# Side-chain substitutions in a nanobody against hydroxypyruvate isomerase

The target, hydroxypyruvate isomerase: MVKFAANLSMMFNEVDFLDRFDAAQMAGFDGVEFLFPYEHEAVEIRAKLEAAGLTQALFNLPPGDWTKGERGLGAMPGREEEFDAAIDTALAYAEVIGNELLHVMSGIMTDGMTPEACTDTLVSNLKRAAPKAAAAGKTLIIEPINTRDIPGYFLNYQEQARTIIEAVGAENVGLQFDFYHCQIMQGDTAKTFEKHLDIIRHVQIAGVPDRHEPNIGEVNYPYLFETMDRLGYDGWVGCEYRPKAGTVEGLGWFKALTR

The starting nanobody (VHH): QVQLQESGGGLVQPGGSLRLSCAASGFTIGDYIMSWVRQAPGEGREWVSSIVLNLGLIYYADSVKGRFTIARDNVKNTLYLLMDSLKSDDTAVYYCARYDDYIDAVEMTYWGQGTQVTVSS

Folding the sequences together gives this model.
């Protein structure tokens, strides 16, 4: 049976962040994820997780300066010192929060960057970070992201990610497979999921094209959930979507699957 | 109508503390990047701090790190700047600003009227 994690950066925004843990538990979730914890003390987040009986699936490394349009440091040539500091910060938080997974965002290509240089940079950064993460019992994941929502994002295709993961060669580096992004960039999502299952460590879902609930839009998620079960995927499925209306109001799809 | 109203400025001794407030109306601060910017007499604007709401990211200028804390209250729709260990070169008019929500546009579009902070012995 597929196990779902609520993405607290996008869901339950009707309340303040630290109140979203209780809201997710009350809605029937056993797991959560979010983009970044760094606004809060890690012990404060841990207290909320424990009080709600929730498992934290993942969060992201510091992504650079979001206010300047930066969307990750992983593939950014010349930013290796910043990346090394980012992994240390993320591991310190993960030690307290207890999540197994950390997402490394690859970043935005700017003028003068080449795909080859960005690939080499991401491979090199992951090779340095993977032993640190392994020593802490953590797995690093990378996620192909669509270019419609994030123009210029370096990592966009599942095969591209597989090439990088294989070049890194670490057992604790894997793929975050996001069906929403995969549908936008490639399609053929069930076969693509199956092809890369051996390296998939986390899955995310949202309706396409509008990124609302998975029962809205063009993707047949009931079929995909059956496919995940049949193929033996036992990781989390992160619900990373913007509720069309209220968060709980839109959870009919979830309650139908988890009754 | 988008409006930002700063308050909480005043005269303070070096080493003192102040809390600035920015009451927002016409939008929900949780949906936007919010910033504090200051302007000392005869100087250009200096970015102080930003918060990327609902993503859990906070940024500070090197000149204020460890001394200033940006915070918010989504229920009151209010942004705060907690200032400790104030120095004379923190003397400035402090503005609250809102960014556009476009990923590729990093421009502060809406500004408050400012509140004066004076650090003087």
């Amino acid at each position: 049976m597929v196990k779902f994690a609520a993405n607290l950066s996008m869901m339950f925004n009707e309340v303040d962040f630290l109140d979203r843990f209780d809201a997710a538990q009350m809605a029937g979730f056993d797991g959560v994820e979010f983009l970044f914890p760094y606004e809060h003390e890690a012990v404060e987040i841990r207290a909320k997780l424990e009080a709600a009986g929730l498992t934290q699936a993942l969060f992201n490394l510091p992504p650079g300066d979001w206010t300047k349009g930066e969307r990750g440091l992983g593939a950014m040539p010349g930013r290796e010192e910043e990346f090394d500091a980012a992994i240390d910060t993320a591991l310190a938080y993960a030690e307290v929060i207890g999540n197994e997974l950390l997402h490394v965002m690859s970043g935005i290509m700017t003028d003068g960057m080449t795909p080859e240089a960005c690939t080499d940079t991401l491979v090199s950064n992951l090779k340095r970070a993977a032993p640190k993460a392994a020593a802490a019992g953590k797995t690093l994941i990378i996620e192909p992201i669509n270019t419609r929502d994030i123009p210029g994002y370096f990592l966009n295709y599942q095969e591209q990610a597989r090439t990088i993961i294989e070049a890194v060669g670490a057992e604790n580096v894997g793929l975050q497979f996001d069906f929403y992004h995969c549908q936008i960039m490639q399609g053929d999502t069930a076969k693509t999921f199956e092809k890369h299952l051996d390296i998939i460590r986390h899955v995310q879902i949202a309706g396409v094209p509008d990124r609302h609930e998975p029962n809205i839009g063009e993707v047949n998620y009931p079929y995909l959930f059956e496919t995940m079960d049949r193929l033996g995927y036992d990781g989390w499925v992160g619900c990373e979507y913007r509720p069309k209306a209220g968060t709980v109001e839109g959870l009919g799809w979830f309650k139908a699957l988890t009754r | 109508q988008v409006q930002l109203q700063e308050s909480g400025g005043g005269l303070v001794q070096p080493g003192g503390s102040l809390r600035l407030s920015c009451a927002a109306s016409g939008f929900t601060i949780g949906d936007y990047i919010m910033s504090w910017v200051r302007q000392a007499p005869g100087e250009g604007r200096e970015w102080v701090s930003s918060i990327v709401l609902n993503l859990g990211l906070i940024y500070y200028a090197d000149s204020v790190k460890g001394r200033f804390t940006i915070a918010r209250d989504n229920v009151k729709n209010t942004l705060y700047l907690l200032m400790d260990s104030l120095k004379s070169d923190d003397t400035a008019v402090y503005y609250c600003a809102r960014y556009d929500d476009y990923i590729d546009a990093v421009e502060m579009t809406y500004w408050g009227q400012g509140t004066q902070v004076t650090v003087s012995s």

The site lay mostly in target loops, where L35, F36, P63 and W66 offered a nonpolar surface. The binder's second complementarity-determining region (CDR2) covered it with V52, L55 and L57, while binder Y59 lay along target residues G64 to T67. From the framework, R72 formed a salt bridge with target E39, and N74 hydrogen-bonded to target D16. Numbering is sequential along each chain and follows no antibody scheme.

All structures and outcomes were computed, and none was measured by experiment. Each round compared a variant with the template, the best design up to that point.

## Round 1. Y99→R and I103→W

The sequence containing Y99→R and I103→W, both in CDR3, was predicted to bind the target more tightly. Y99 had rested against target T67, whereas arginine hydrogen-bonded to that residue's backbone. I103 had only grazed target R71 and D149, whereas tryptophan packed against target P151. Arginine is a far-reaching hydrogen-bond donor and aromatic rings pair well with proline, so either could have helped. Both entered the template.

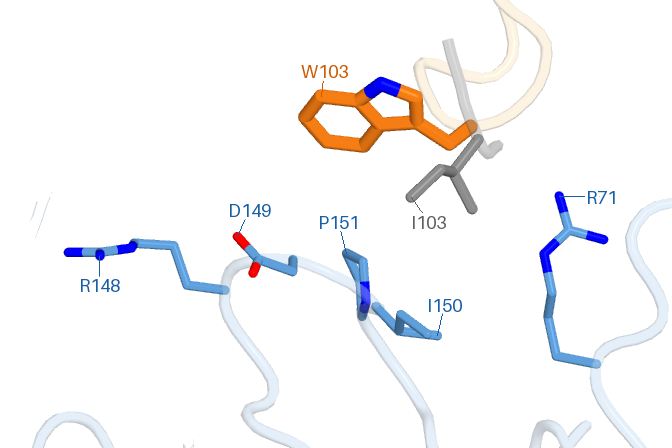
I103→W, with the old side chain gray, the new one orange, and target R71, R148, D149, I150 and P151 blue. These views use one predicted model apiece and draw its polar contacts as dashes; a bond that most other predictions lack is treated as absent in the text.

## Round 2. L55→D and I58→V

Against the target, the variant with L55→D and I58→V in CDR2 performed far worse than the template in the prediction. L55 had contacted target F36 and W66, and I58 target E39. The variant could not be placed reliably and was set aside. Burying a charge among aromatic rings was a plausible cost, although the shorter valine may have contributed.

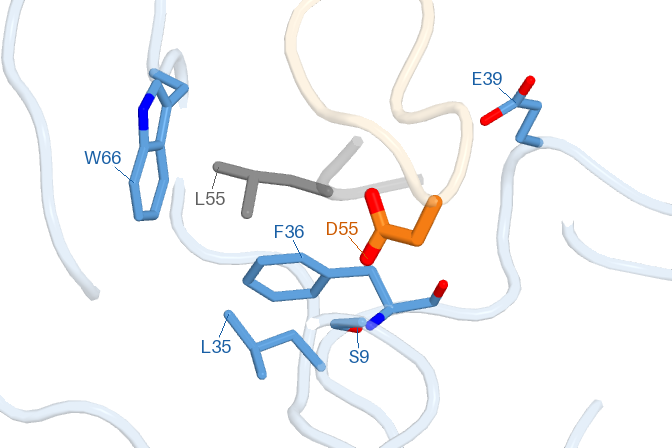
L55→D laid onto the template's pose, near target L35, F36, E39 and W66.

## Round 3. R99→Y

For R99→Y, the computed binding verdict was unfavorable. The hydrogen bond to the backbone of target T67 disappeared, and tyrosine only brushed that residue. Because W103 stayed in place, this reversal isolated a benefit of arginine, probably arising from that bond. The template kept R99.

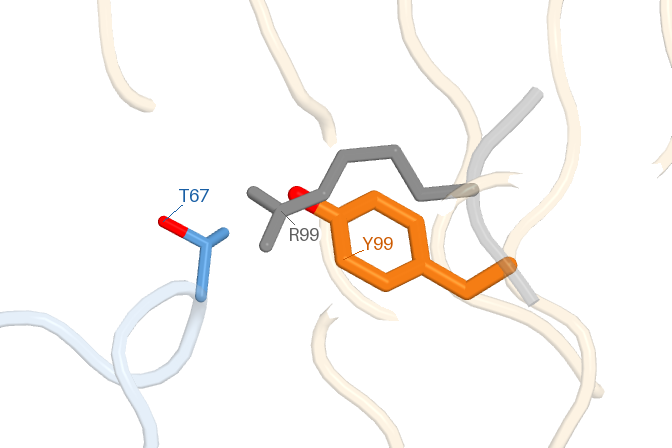
R99→Y beside target T67.

## Round 4. N54→L and Y59→L

With N54→L and Y59→L applied to CDR2, predicted binding was greatly reduced. N54 had made only glancing contacts, but Y59 had hydrogen-bonded to the backbone of target G64 and W66 while packing against D65, W66 and T67. No dependable pose emerged. Leucine's side chain cannot form hydrogen bonds, making position 59 the likelier cause. Neither substitution was kept.

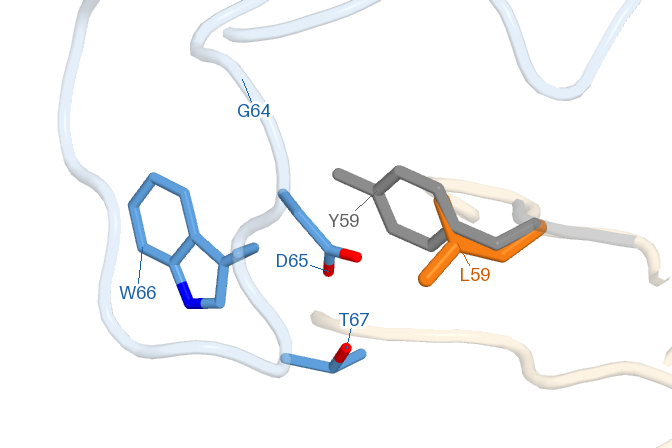
Y59→L laid onto the template's pose, with target G64, D65, W66 and T67.

## Round 5. L57→V and Y102→N

Modelled binding by the variant with L57→V and Y102→N trailed far behind that of the template. L57 had nestled against target F36, P63 and W66, and Y102 in CDR3 against target G69. Valine may have been too short for its nonpolar patch, but the variant's placement was uncertain and the two effects were inseparable. The template stood.

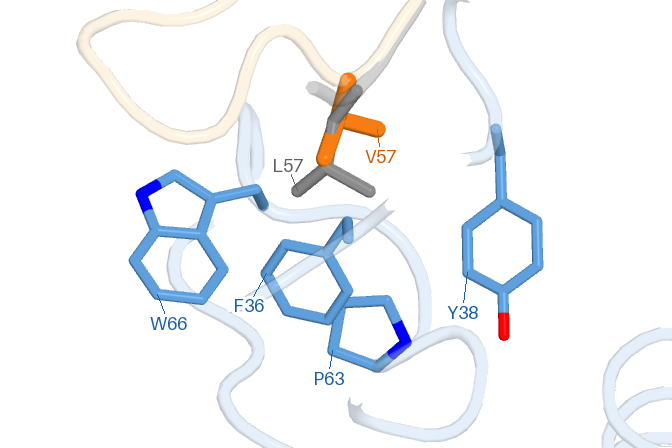
L57→V laid onto the template's pose, among target F36, Y38, P63 and W66.

## Round 6. L57→V and I58→K

The sequence containing L57→V and I58→K was predicted to bind much more loosely. Lysine might in principle have paired with target E39, which I58 had touched, yet no convincing complex resulted. A second large loss involving V57 suggested that leucine's reach mattered, although valine was never tested alone. The pair was dropped.

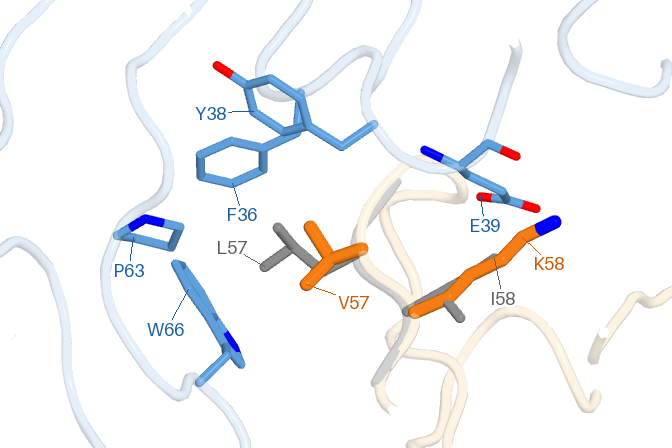
L57→V and I58→K laid onto the template's pose, near target F36, E39, P63 and W66.

## Round 7. V52→I and Y102→S

The variant with V52→I and Y102→S performed far worse than the template in the model. V52 had met target W66, and Y102 target G69. Isoleucine may have crowded the tryptophan, or serine may have given up useful packing. Without a trustworthy pose the question stayed open, and the template was unchanged.

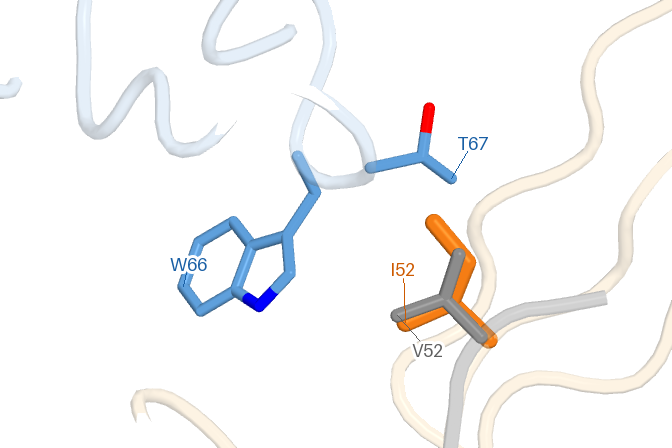
V52→I beside target W66 and T67.

## Round 8. G30→I

For G30→I in CDR1, the predicted binding verdict was favorable. Neither residue touched the target consistently, so direct contacts did not explain the gain. Elsewhere, binder N74 changed how it hydrogen-bonded to target D16, binder D73 no longer lay close to that like charge, and binder G56 lost a backbone hydrogen bond with target E39. Replacing a flexible glycine may have adjusted the neighboring loops. I30 joined the template.

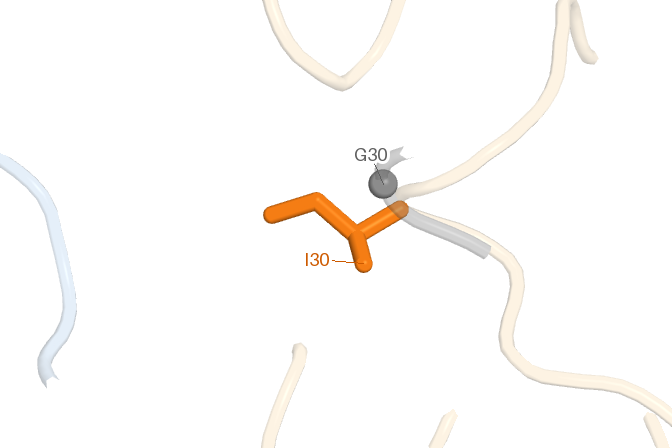
G30→I, with no target residue close enough to be drawn.

## Round 9. Y59→N and R99→L

With Y59→N and R99→L applied, binding was expected to fall sharply. Both original side chains had packed against the target's G64 to T67 stretch and hydrogen-bonded to its backbone. The variant had no credible pose, perhaps because asparagine lacked the reach and leucine the donor groups. It was not carried forward.

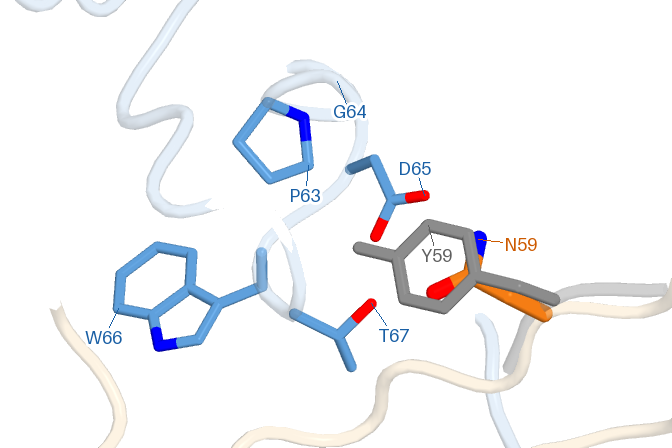
Y59→N with target P63, G64, D65, W66 and T67.

## Round 10. I58→L and Y59→A

Computed binding by the variant with I58→L and Y59→A fell far short of the template's. Leucine preserved the nonpolar character of the residue beside target E39, whereas alanine removed the ring and hydroxyl that had engaged target G64 to T67. That truncation seemed the greater disruption, though the complex could not be modelled with confidence. The template was retained.

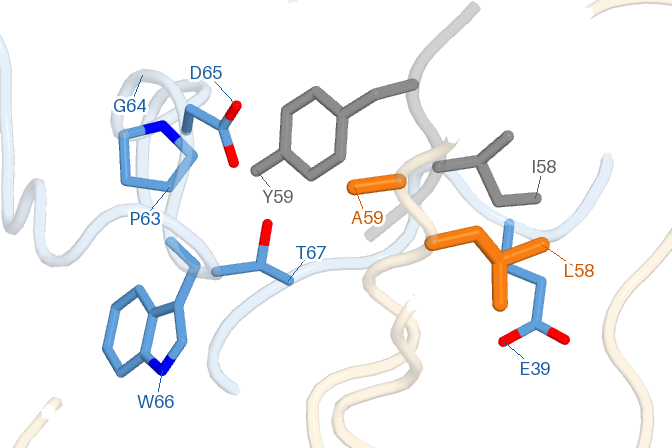
Y59→A and I58→L near target E39 and P63 to T67.

## Round 11. R99→G and W103→F

The sequence containing R99→G and W103→F was predicted to bind far more loosely. Glycine lost arginine's hold on target T67, and the pose shifted. W103 had lacked a steady contact in this template, while F103 packed against target W66 and R242 and made a backbone hydrogen bond to target R71. Binder S50 and Y102 also gained contacts, with target T67 and W66 respectively. These additions apparently did not compensate for losing the earlier arrangement, and the variant was discarded.

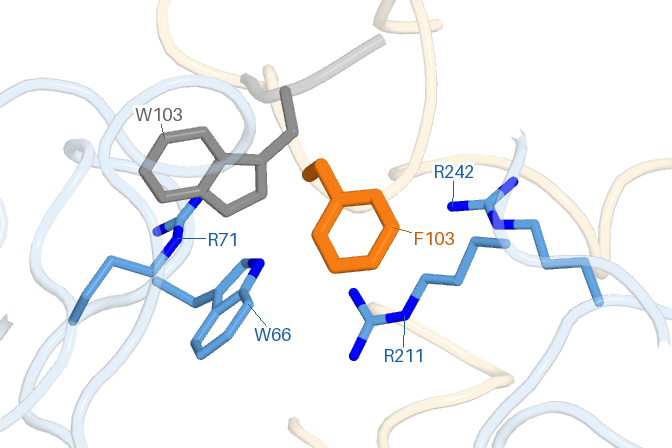
W103→F with the old binder laid onto the new pose, near target W66, R71, R211 and R242.

## Round 12. V52→Y and W103→F

Against the target, the variant with V52→Y and W103→F was computed to perform far worse than the template. Compact V52 had sat against target W66, where tyrosine may have been too bulky. However, no reliable pose was obtained, and F103 had also featured in the preceding loss, so either substitution could have been responsible. Neither was adopted.

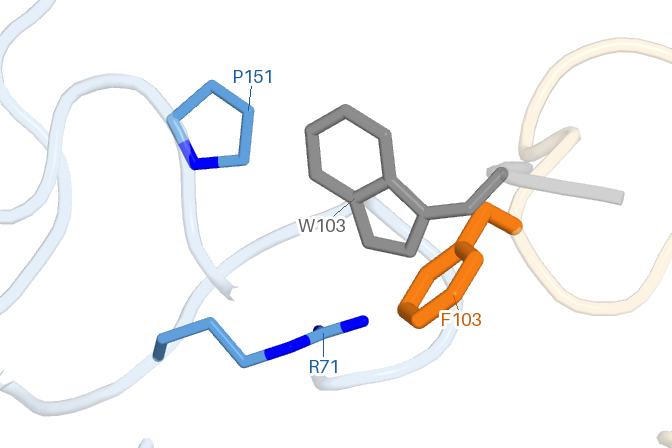
W103→F laid onto the template's pose, with target R71 and P151.

## Round 13. N54→Y and Y102→G

For N54→Y with Y102→G, the modelled binding verdict was favorable. In this template, neither N54 nor Y102 had made a persistent target contact. Y54 only skimmed target W66, and G102 gained no partner, so the contacts offered little explanation and neither substitution could be credited alone. Both passed into the template.

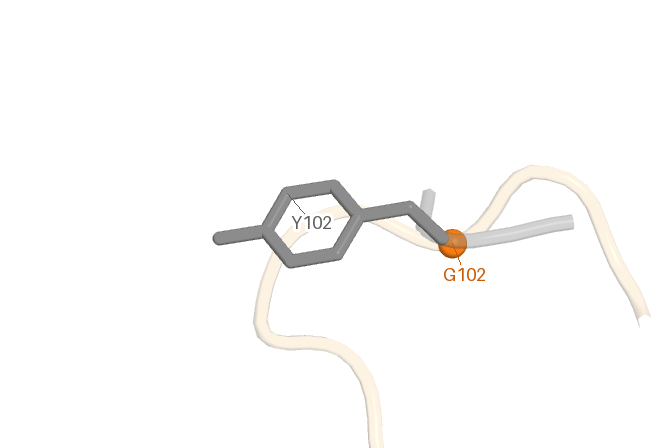
Y102→G, with no target residue near enough to be shown.

## Round 14. L57→P and Y59→P

With L57→P and Y59→P applied, predicted binding was severely reduced. The substitutions removed the leucine facing target F36, P63 and W66 and the tyrosine bonded to the target backbone. Proline also restricts the main chain and may have distorted CDR2. The variant found no well-defined placement, and the template stood.

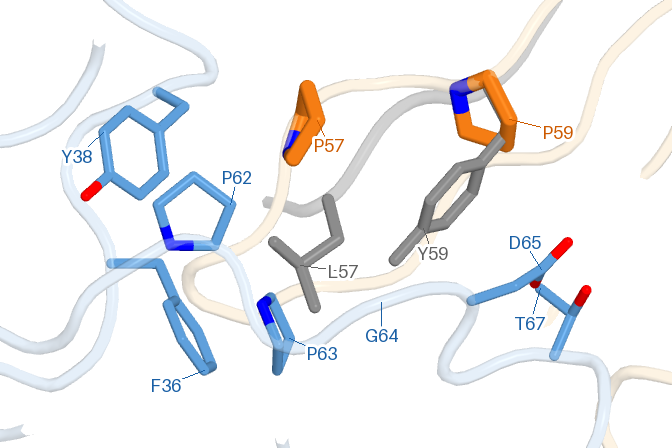
Y59→P and L57→P laid onto the template's pose, near target F36, P63, G64, D65 and T67.

## Round 15. Y59→N

Predicted binding by the Y59→N variant trailed that of the template by a wide margin. Asparagine still touched target D65, but lost the packing against G64 and T67 and the hydrogen bonds to the backbone of G64 and W66. This single substitution suggested that polarity was insufficient without a ring to cover the loop and carry the donor into range. Y59 was retained.

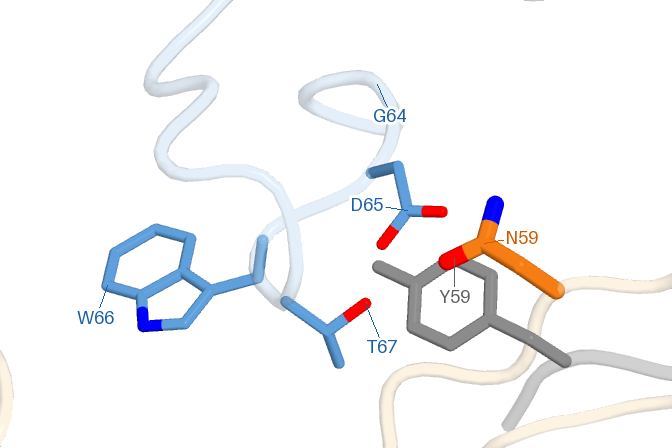
Y59→N beside target G64, D65, W66 and T67.

## Round 16. L55→I and Y59→R

The sequence containing L55→I and Y59→R was expected to bind much more loosely. L55 had fitted against target L35, F36 and W66, a fit that isoleucine's earlier branching may have spoiled. Arginine offered donors for the target backbone but lacked tyrosine's rigid ring. With the pose uncertain, neither explanation could be confirmed, and the pair was rejected.

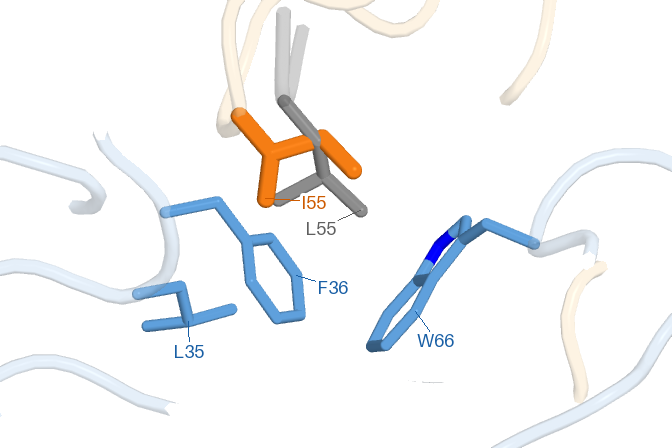
L55→I beside target L35, F36 and W66.

## Round 17. D101→T and A105→L

The variant with D101→T and A105→L in CDR3 performed worse than the template in the prediction. Neither position held a steady target contact before or after, leaving the loss unexplained by contacts. An altered loop conformation was one possibility. The template kept D101 and A105.

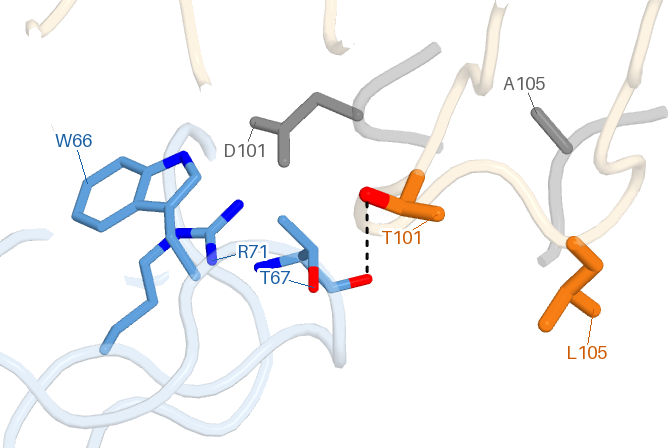
D101→T and A105→L with target W66, T67 and R71.

## The best design and what the target favored

The best design was the template from round 13, which carried G30→I, N54→Y, Y99→R, Y102→G and I103→W. It ranked far above the start in predicted binding, and its interface was modelled with moderate confidence.

Its sequence: QVQLQESGGGLVQPGGSLRLSCAASGFTIIDYIMSWVRQAPGEGREWVSSIVLYLGLIYYADSVKGRFTIARDNVKNTLYLLMDSLKSDDTAVYYCARRDDGWDAVEMTYWGQGTQVTVSS

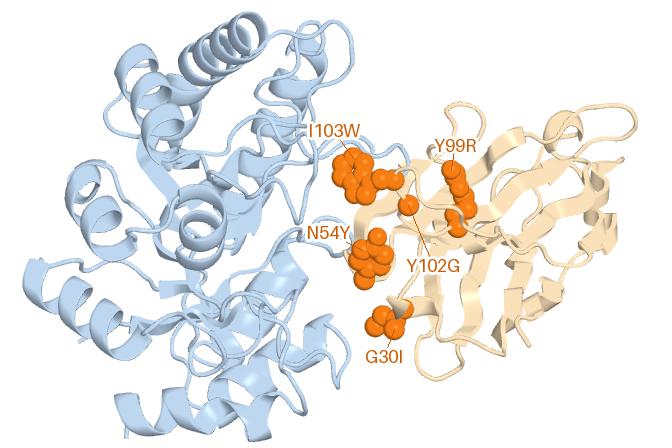
The whole final complex, with the target pale blue, the binder pale orange, and side chains that differ from the start as orange spheres.

The predictions favored an interface carried by CDR2. The clearest preference was for tyrosine at binder position 59, with its ring against the target loop and hydrogen bonds to the backbone of G64 and W66. Paired substitutions also pointed, less directly, to a compact valine at 52 and leucines at 55 and 57 over target L35, F36, P63 and W66. Around this core, binder I33 met target T67, binder I58 and R72 engaged target E39, and binder N74 bonded to target D16.

In CDR3, arginine was preferred to tyrosine at 99, although its bond to target T67 was not among the final design's contacts. W103 reached target P151 in some models, but its contribution was never isolated. Isoleucine at 30, and Y54 together with G102, were favored despite little direct contact.

The predictions argued most firmly against replacing Y59. On the evidence of paired substitutions, they also disfavored added bulk at 52, charge or altered branching at 55, a shorter side chain at 57, and proline in this stretch of CDR2.